# Reading a nanobody interface, one edit at a time

Our target is a GntR family transcriptional regulator: MLKPDWRDDTPIYRQLQDKIKAAILEGSLQEGEPLPSVRTVAVELGINPLTASKAYQELVAEGLVERQRGLGMFVKEGARHRLLEEERTHFLRVEWPGVLARIRLLGLDPRALLAALPDDGKDKSSDKEDRPSEKEQDG

Our starting nanobody, numbered sequentially along its chain: QWQLVESGGGLVQAGGSLRLSCTASGFTVSSNPLGWYRQTAGNEREWVAFIFSGGRIYYADSVKGRFTISRDNAKNTVYLQMNSLKPEDTAVYYCAAIDVRRFMKSWGQGTPVTVSS

Folding the sequences together gives this model.
Amino acid sequence: MLKPDWRDDTPIYRQLQDKIKAAILEGSLQEGEPLPSVRTVAVELGINPLTASKAYQELVAEGLVERQRGLGMFVKEGARHRLLEEERTHFLRVEWPGVLARIRLLGLDPRALLAALPDDGKDKSSDKEDRPSEKEQDG
Amino acid sequence: QWQLVESGGGLVQAGGSLRLSCTASGFTVSSNPLGWYRQTAGNEREWVAFIFSGGRIYYADSVKGRFTISRDNAKNTVYLQMNSLKPEDTAVYYCAAIDVRRFMKSWGQGTPVTVSS
């Protein structure tokens, strides 16, 4: 019997919603595909079926999943785009200002930090893998 | 650790048939949702068929009536029987299992299918 690590500070149905939203956002649950039934989720997670049902009902109310008559629950078309836009908006409005204020408090230059980012996928032009030997930098 | 191995892909003429197999290890196919996806060049993977632990089966509209998903619990294997194949069915076919406890997928390596005119 394996059960997930539920956090104590958040209702289980909300944590389940967040797991499903994350799965939609990362592409693990694709738009248009069927979801596991409420019964399957309740059994596999060891939770009350009403808790699983509440999570699904909330996702329907948010327009992220839909019930197809006689067929069950499906990820709604457009759900991933909606979630991405919501996450982007939240980050820029709520999280980024605090991060920026801290960067400036520490005396760092945000433009220099961005310029120092490694190029994703472009480092393949290096002809050989070099292994750093500064593991003593663990703090 | 969950592993999935696909087999059965190949070249087939339009109107022909092919059966794909997906053998699981580290979990049982009877207890976890499994499905087939396919991917064409330049596109995201799309789901094709699912079989859920209770036996309920779903198909994408594009394959209904032509494809059949099934499982053999004794061999820990899921199959996709593909009949009446069309050139637009040409893709790399992937098996995936949903870990319902994490809502995460484990993927196989893919098996290419080419349907010639």
């Amino acid at each position: 019997m394996l059960k997930p690590d539920w956090r104590d500070d958040t209702p289980i149905y909300r944590q389940l919603q967040d797991k499903i939203k994350a799965a939609i956002l990362e592409g693990s649950l694709q738009e248009g595909e069927p979801l596991p039934s409420v019964r399957t989720v309740a059994v596999e997670l060891g939770i009350n079926p009403l808790t699983a049902s509440k999570a699904y009902q909330e996702l329907v109310a948010e327009g992220l999943v839909e019930r197809q008559r006689g067929l069950g629950m499906f990820v709604k078309e457009g759900a991933r785009h909606r979630l991405l836009e919501e996450e982007r908006t939240h980050f820029l409005r709520v999280e980024w200002p605090g991060v920026l204020a801290r960067i400036r408090l520490l005396g760092l230059d945000p433009r220099a930090l961005l310029a120092a980012l490694p190029d994703d996928g472009k480092d393949k032009s290096s002809d050989k893998e070099d292994r750093p030997s500064e593991k003593e930098q663990d703090g | 650790q969950w592993q999935l191995v696909e087999s059965g892909g190949g070249l087939v003429q339009a109107g022909g048939s092919l059966r794909l197999s997906c053998t699981a290890s580290g979990f049982t196919v009877s207890s976890n949702p499994l499905g087939w996806y396919r991917q064409t060049a330049g596109n995201e993977r799309e789901w094709v068929a699912f079989i859920f632990s209770g036996g309920r089966i779903y198909y994408a509209d594009s394959v209904k009536g032509r494809f059949t998903i099934s499982r053999d619990n004794a061999k820990n294997t899921v199959y996709l029987q593909m009949n009446s194949l069309k050139p637009e069915d040409t893709a790399v076919y992937y098996c995936a299992a949903i870990d319902v406890r994490r809502f995460m997928k484990s993927w196989g390596q893919g098996t290419p299918v080419t349907v010639s005119s």

Nothing here has been tested at the bench: the structures, and every change in binding, are a model's predictions.

## 1. Valine at position 58

We begin in the binder's CDR2, with valine in place of Tyr58, and predicted affinity is higher. The tyrosine lies against target Pro34, Leu71 and Phe74 and hydrogen-bonds to the Leu71 backbone. Valine keeps only Pro34 and Phe74, but watch its neighbours: binder Trp47 now reaches target Phe74, and binder Arg56 leaves target Gly70 and Leu71 to bond with the Leu35 backbone. A compact side chain may let them settle better. This mutant becomes our working design.

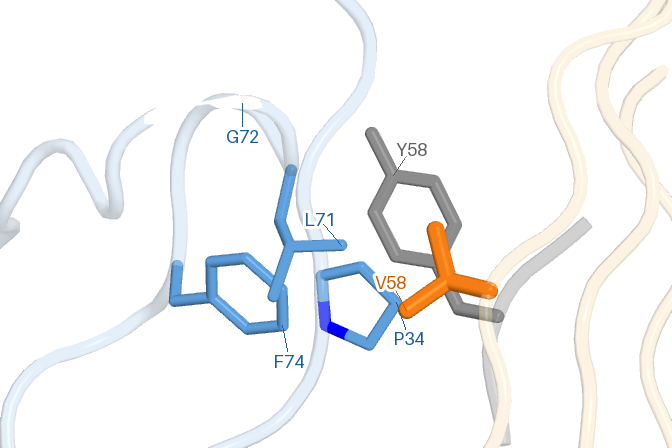
Valine (orange) in place of Tyr58 (gray), with target Pro34, Leu71, Gly72 and Phe74 in blue. Only one of the repeated predictions is pictured each time, with dashes for its possible hydrogen bonds; the text counts only contacts that most of the models share.

## 2. Leucine at position 100

Over in CDR3, leucine in place of Val100 leaves predicted affinity about the same. Valine touches target Pro36, Val41 and Glu44; leucine holds on to Pro36 and Glu44 but loses Val41. The extra carbon finds no new partner, and we keep valine.

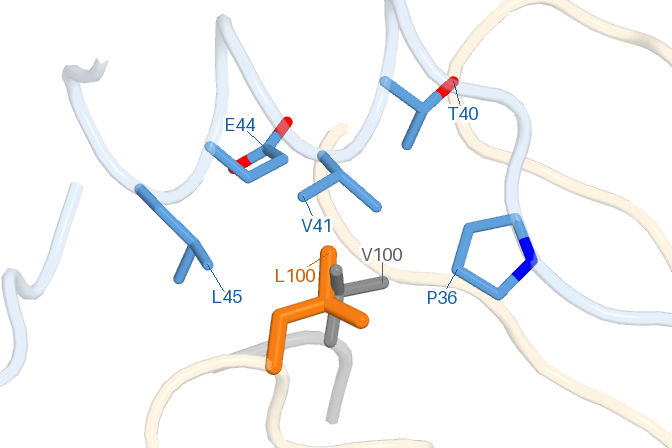
Leucine in place of Val100, near target Pro36, Val41 and Glu44.

## 3. Histidine at position 100

What about histidine in place of Val100? Predicted affinity is far lower. The model cannot place this mutant with confidence, so we have no new contacts to inspect. Perhaps a polar ring is ill suited to a spot that accepts aliphatic side chains. Valine stays.

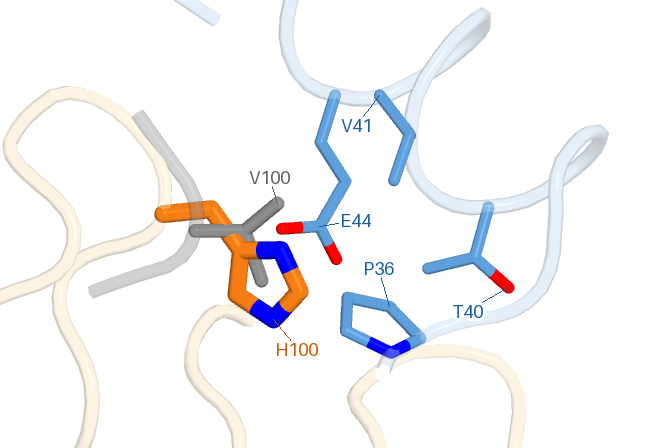
Histidine in place of Val100, with target Pro36, Thr40, Val41 and Glu44.

## 4. Threonine at position 102

Further along CDR3, threonine in place of Arg102 gives higher predicted affinity. The arginine has no consistent partner, and threonine only grazes target Lys19 and Ala23. Meanwhile, binder Met104 comes to rest on target Ala23, and binder Val100 slips off target Pro36. The benefit may therefore be indirect, through how the loop sits. We carry Thr102 forward alongside Val58.

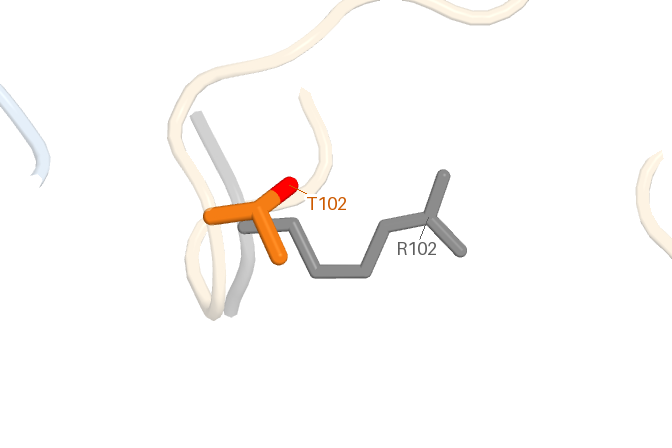
Threonine in place of Arg102, with no target residue near enough to show.

## 5. Lysine at position 50

With lysine in place of Phe50, in CDR2, predicted affinity is lower. Both side chains lie against target Glu33 and Pro34, and lysine even adds a salt bridge to Glu33 and a hydrogen bond to the Pro34 backbone. Remember, though, that a charged group must shed water to enter an interface. That cost, plus the loss of a broad ring, may outweigh the new bonds. We keep phenylalanine.

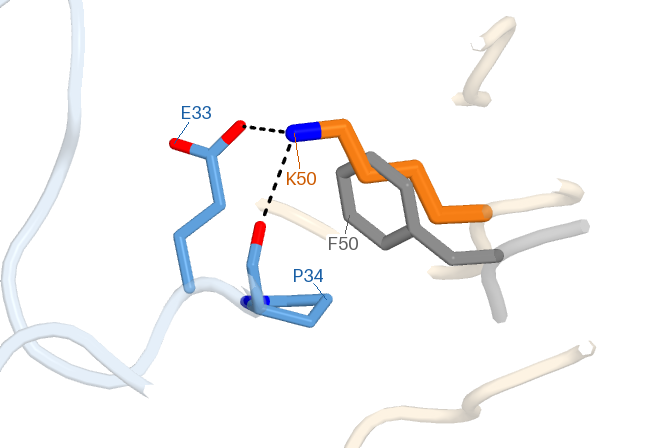
Lysine in place of Phe50, beside target Glu33 and Pro34.

## 6. Tyrosine at position 58

Now we have tyrosine in place of Val58, and predicted affinity comes out lower. Tyrosine regains its packing and backbone bond with target Leu71, while binder Arg56 swings from target Leu35 back to Gly70 and Leu71. So the preference for valine holds with Thr102 present, and the working design stands.

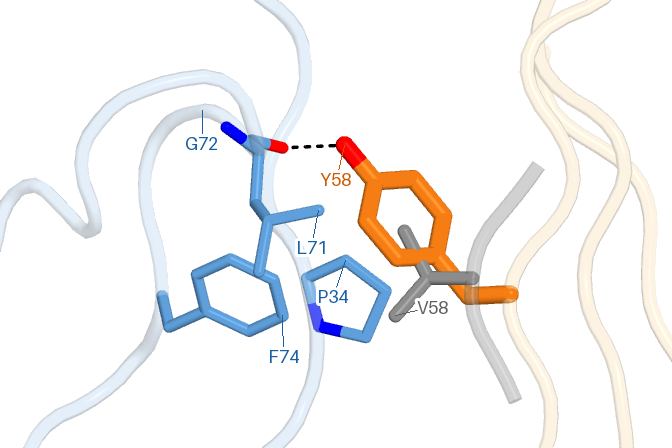
Tyrosine in place of Val58, among target Pro34, Leu71 and Phe74.

## 7. Threonine at position 31

In CDR1, threonine in place of Ser31 makes little difference to predicted affinity. Either residue merely brushes target Glu44, so the added methyl group seems to have little to do. Serine remains.

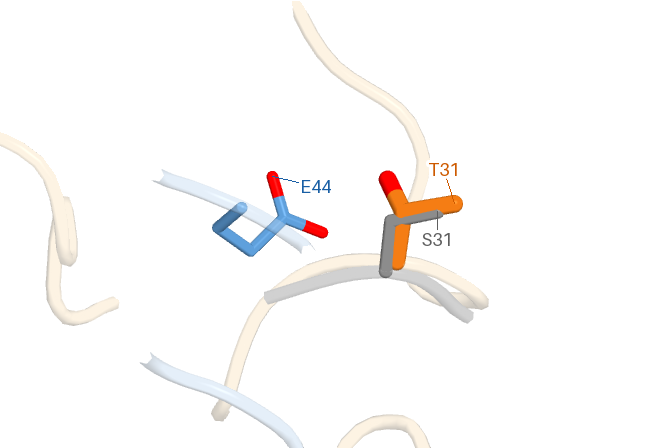
Threonine in place of Ser31, near target Glu44.

## 8. Histidine at position 105

Back in CDR3, histidine in place of Lys105 sends predicted affinity far lower. Lysine forms a salt bridge with target Glu33 and hydrogen-bonds with target Ser28 through both its side chain and its backbone. Histidine still bonds to the Ser28 backbone and touches target Leu29, but offers Glu33 only a hydrogen bond.

Other contacts shift too: binder Phe103 loses its backbone bond to target Ser28, for example, while binder Ile98 meets target Pro36. Histidine is shorter and mostly uncharged, so the missing salt bridge is a likely cause. We retain lysine.

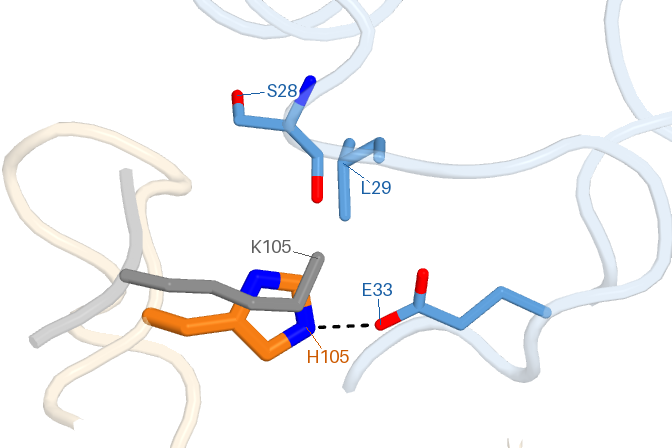
Histidine in place of Lys105, with target Ser28, Leu29 and Glu33.

## 9. Threonine at position 58

Next comes threonine in place of Val58, for which predicted affinity is lower. The shapes are nearly identical, with a hydroxyl replacing a methyl. Yet where valine sits against target Pro34 and Phe74, threonine only skims Pro34 and Leu71, and binder Tyr37 loses target Gln30. This suggests that the patch favors nonpolar character as well as small size. Valine stays.

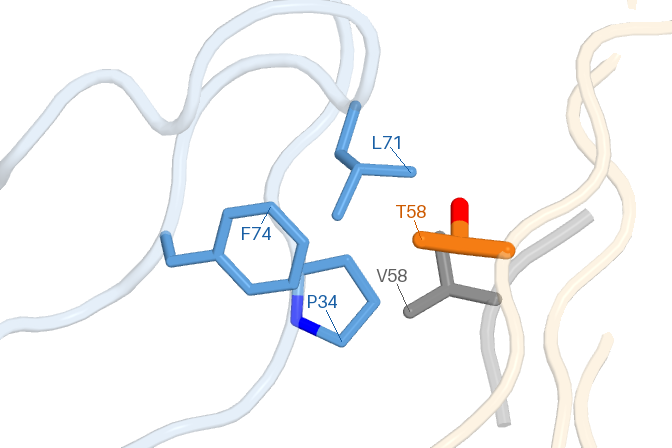
Threonine in place of Val58, near target Pro34, Leu71 and Phe74.

## 10. Arginine at position 104

Put arginine in place of Met104, in CDR3, and predicted affinity is essentially unchanged. Methionine's contact with target Ala23 gives way to a salt bridge with target Glu26, and binder Val100 recovers target Pro36. It looks like an even trade, and the working design keeps methionine.

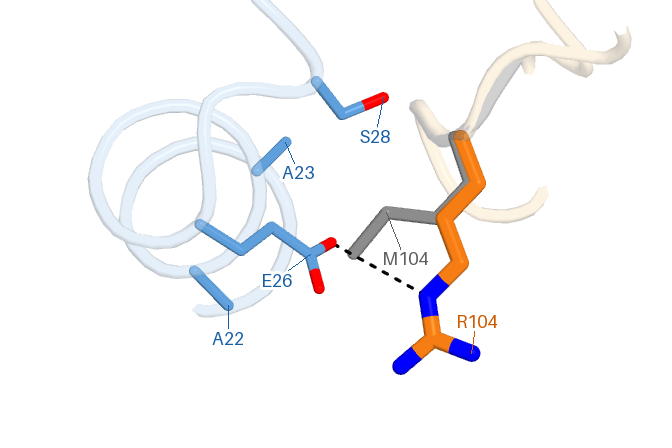
Arginine in place of Met104, with target Ala22, Ala23, Glu26 and Ser28.

## 11. Methionine at position 58

How does methionine in place of Val58 fare? Its predicted affinity is lower. It touches target Leu71 and Phe74 but gives up Pro34. Binder Arg56 moves its bond from target Leu35 to Gly70, as it does with tyrosine, and the binder's framework loses some packing on target Gln30 and Gly32. Apparently being nonpolar is not enough when the side chain is long, so we stay with valine.

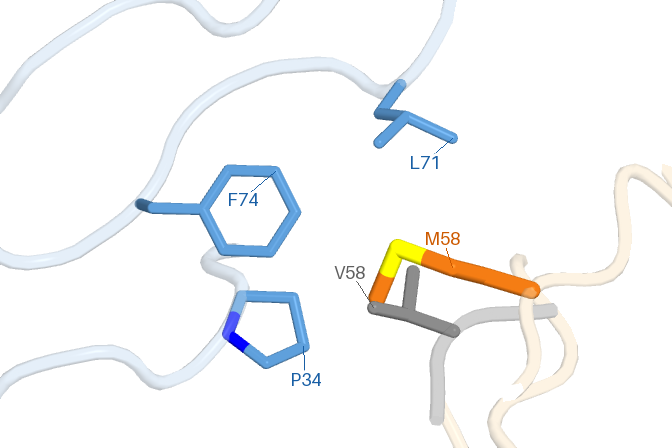
Methionine in place of Val58, beside target Pro34, Leu71 and Phe74.

## 12. Alanine at position 31

With alanine in place of Ser31, predicted affinity hardly moves. The glancing contact with target Glu44 survives without the hydroxyl, which fits a position on the fringe of the interface. The edit is not carried forward.

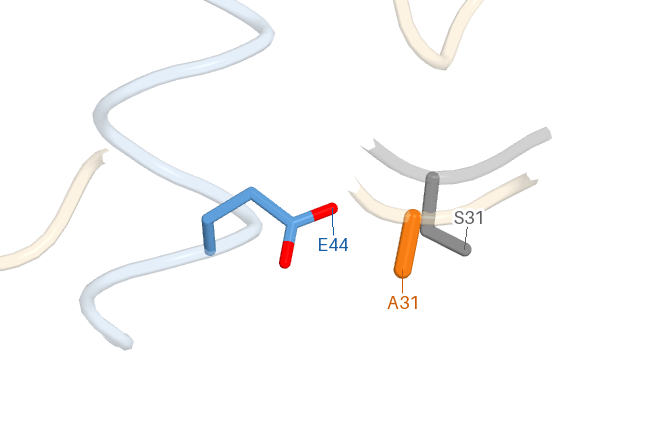
Alanine in place of Ser31, near target Glu44.

## 13. Proline at position 101

Proline in place of Arg101, in CDR3, yields lower predicted affinity. In the working design, arginine lies along target Leu2 and Leu45; proline reaches only Leu45. Notice that arginine's long side chain can serve as a packing surface. Losing that reach may explain the result, as may proline's constraint on the backbone. Arginine stays.

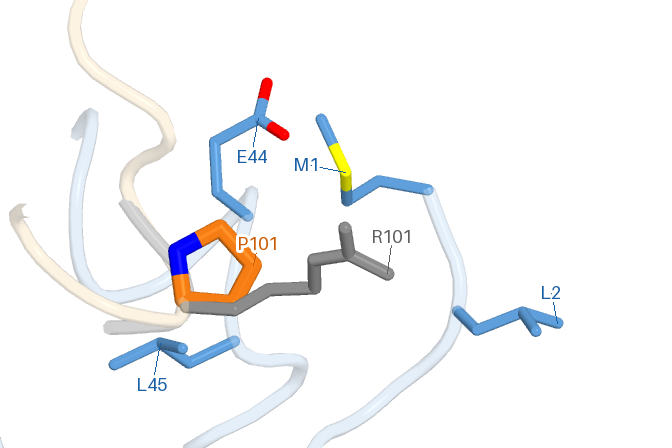
Proline in place of Arg101, with target Met1, Leu2, Glu44 and Leu45.

## 14. Tyrosine at position 52

For tyrosine in place of Phe52, in CDR2, predicted affinity is lower. Phenylalanine spans target Pro34, Leu35 and Pro36. Tyrosine rests on Pro34 alone and hydrogen-bonds to the Leu35 backbone, while binder Arg56 loses its own bond there, among other shifts. The hydroxyl seems to sacrifice packing for a bond that a neighbour already supplies. We keep phenylalanine.

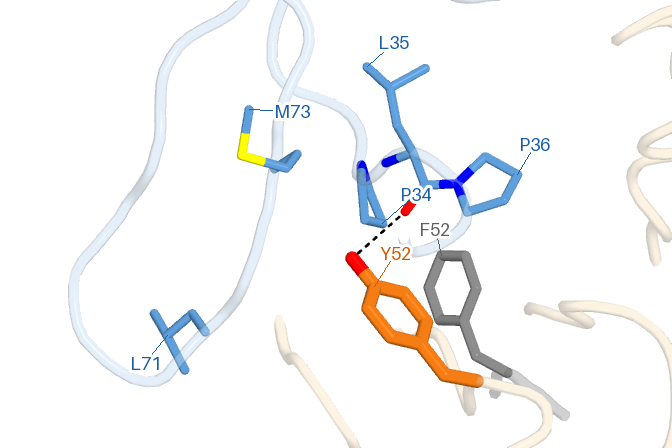
Tyrosine in place of Phe52, alongside target Pro34, Leu35 and Pro36.

## 15. Leucine at position 100

We return to leucine in place of Val100, now with Thr102 present, and predicted affinity is higher. Here valine touches only target Val41 and Glu44, whereas leucine reaches target Leu2, Pro36 and Glu44. Binder Ser53 also gains a hydrogen bond to target Glu44, though binder Arg101 lets go of target Leu45.

Why does this differ from mutant 2? The backgrounds differ only at position 102, so threonine plausibly seats the loop where extra length becomes useful. Leucine joins the working design.

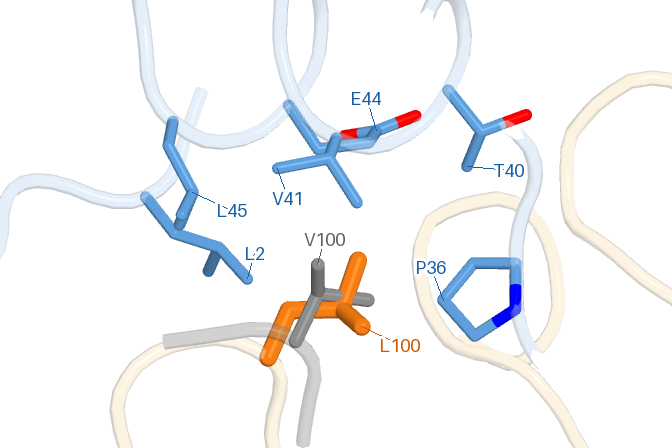
Leucine in place of Val100, with target Leu2, Pro36, Val41 and Glu44.

## What this target wants from a binder

The best design of the series combines Val58, Leu100 and Thr102, and its modelled interface is confident. Its predicted affinity is far higher than that of the starting nanobody.

Here is its sequence: QWQLVESGGGLVQAGGSLRLSCTASGFTVSSNPLGWYRQTAGNEREWVAFIFSGGRIVYADSVKGRFTISRDNAKNTVYLQMNSLKPEDTAVYYCAAIDLRTFMKSWGQGTPVTVSS

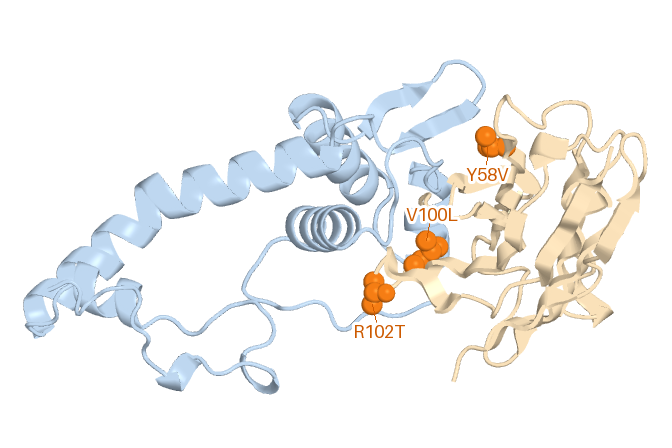
The whole final complex, with the target pale blue, the binder pale orange and the side chains that differ from the start as orange spheres.

So what should you take away? The predictions favor nonpolar cover over target Pro34, Pro36 and Phe74. On the binder, that means phenylalanines at 50 and 52, a compact valine at 58 and, when Thr102 is present, leucine at 100. They also favor Lys105, paired with target Glu33 and bonded to Ser28, and the long arginine at 101.

Binder Trp47 and Phe103 add broad packing, the latter against target Leu16, Ile20, Leu29 and Pro36, while binder Tyr37, Arg45, Ser53 and Arg56 supply hydrogen bonds. No mutant tests those positions directly. Binder positions 31 and 104 tolerate the alternatives we have seen.

The predictions disfavor histidine at 100 or 105, lysine at 50, tyrosine at 52, proline at 101, and large or polar side chains at 58. Around target Pro34 in particular, they favor a close nonpolar fit over an added polar bond.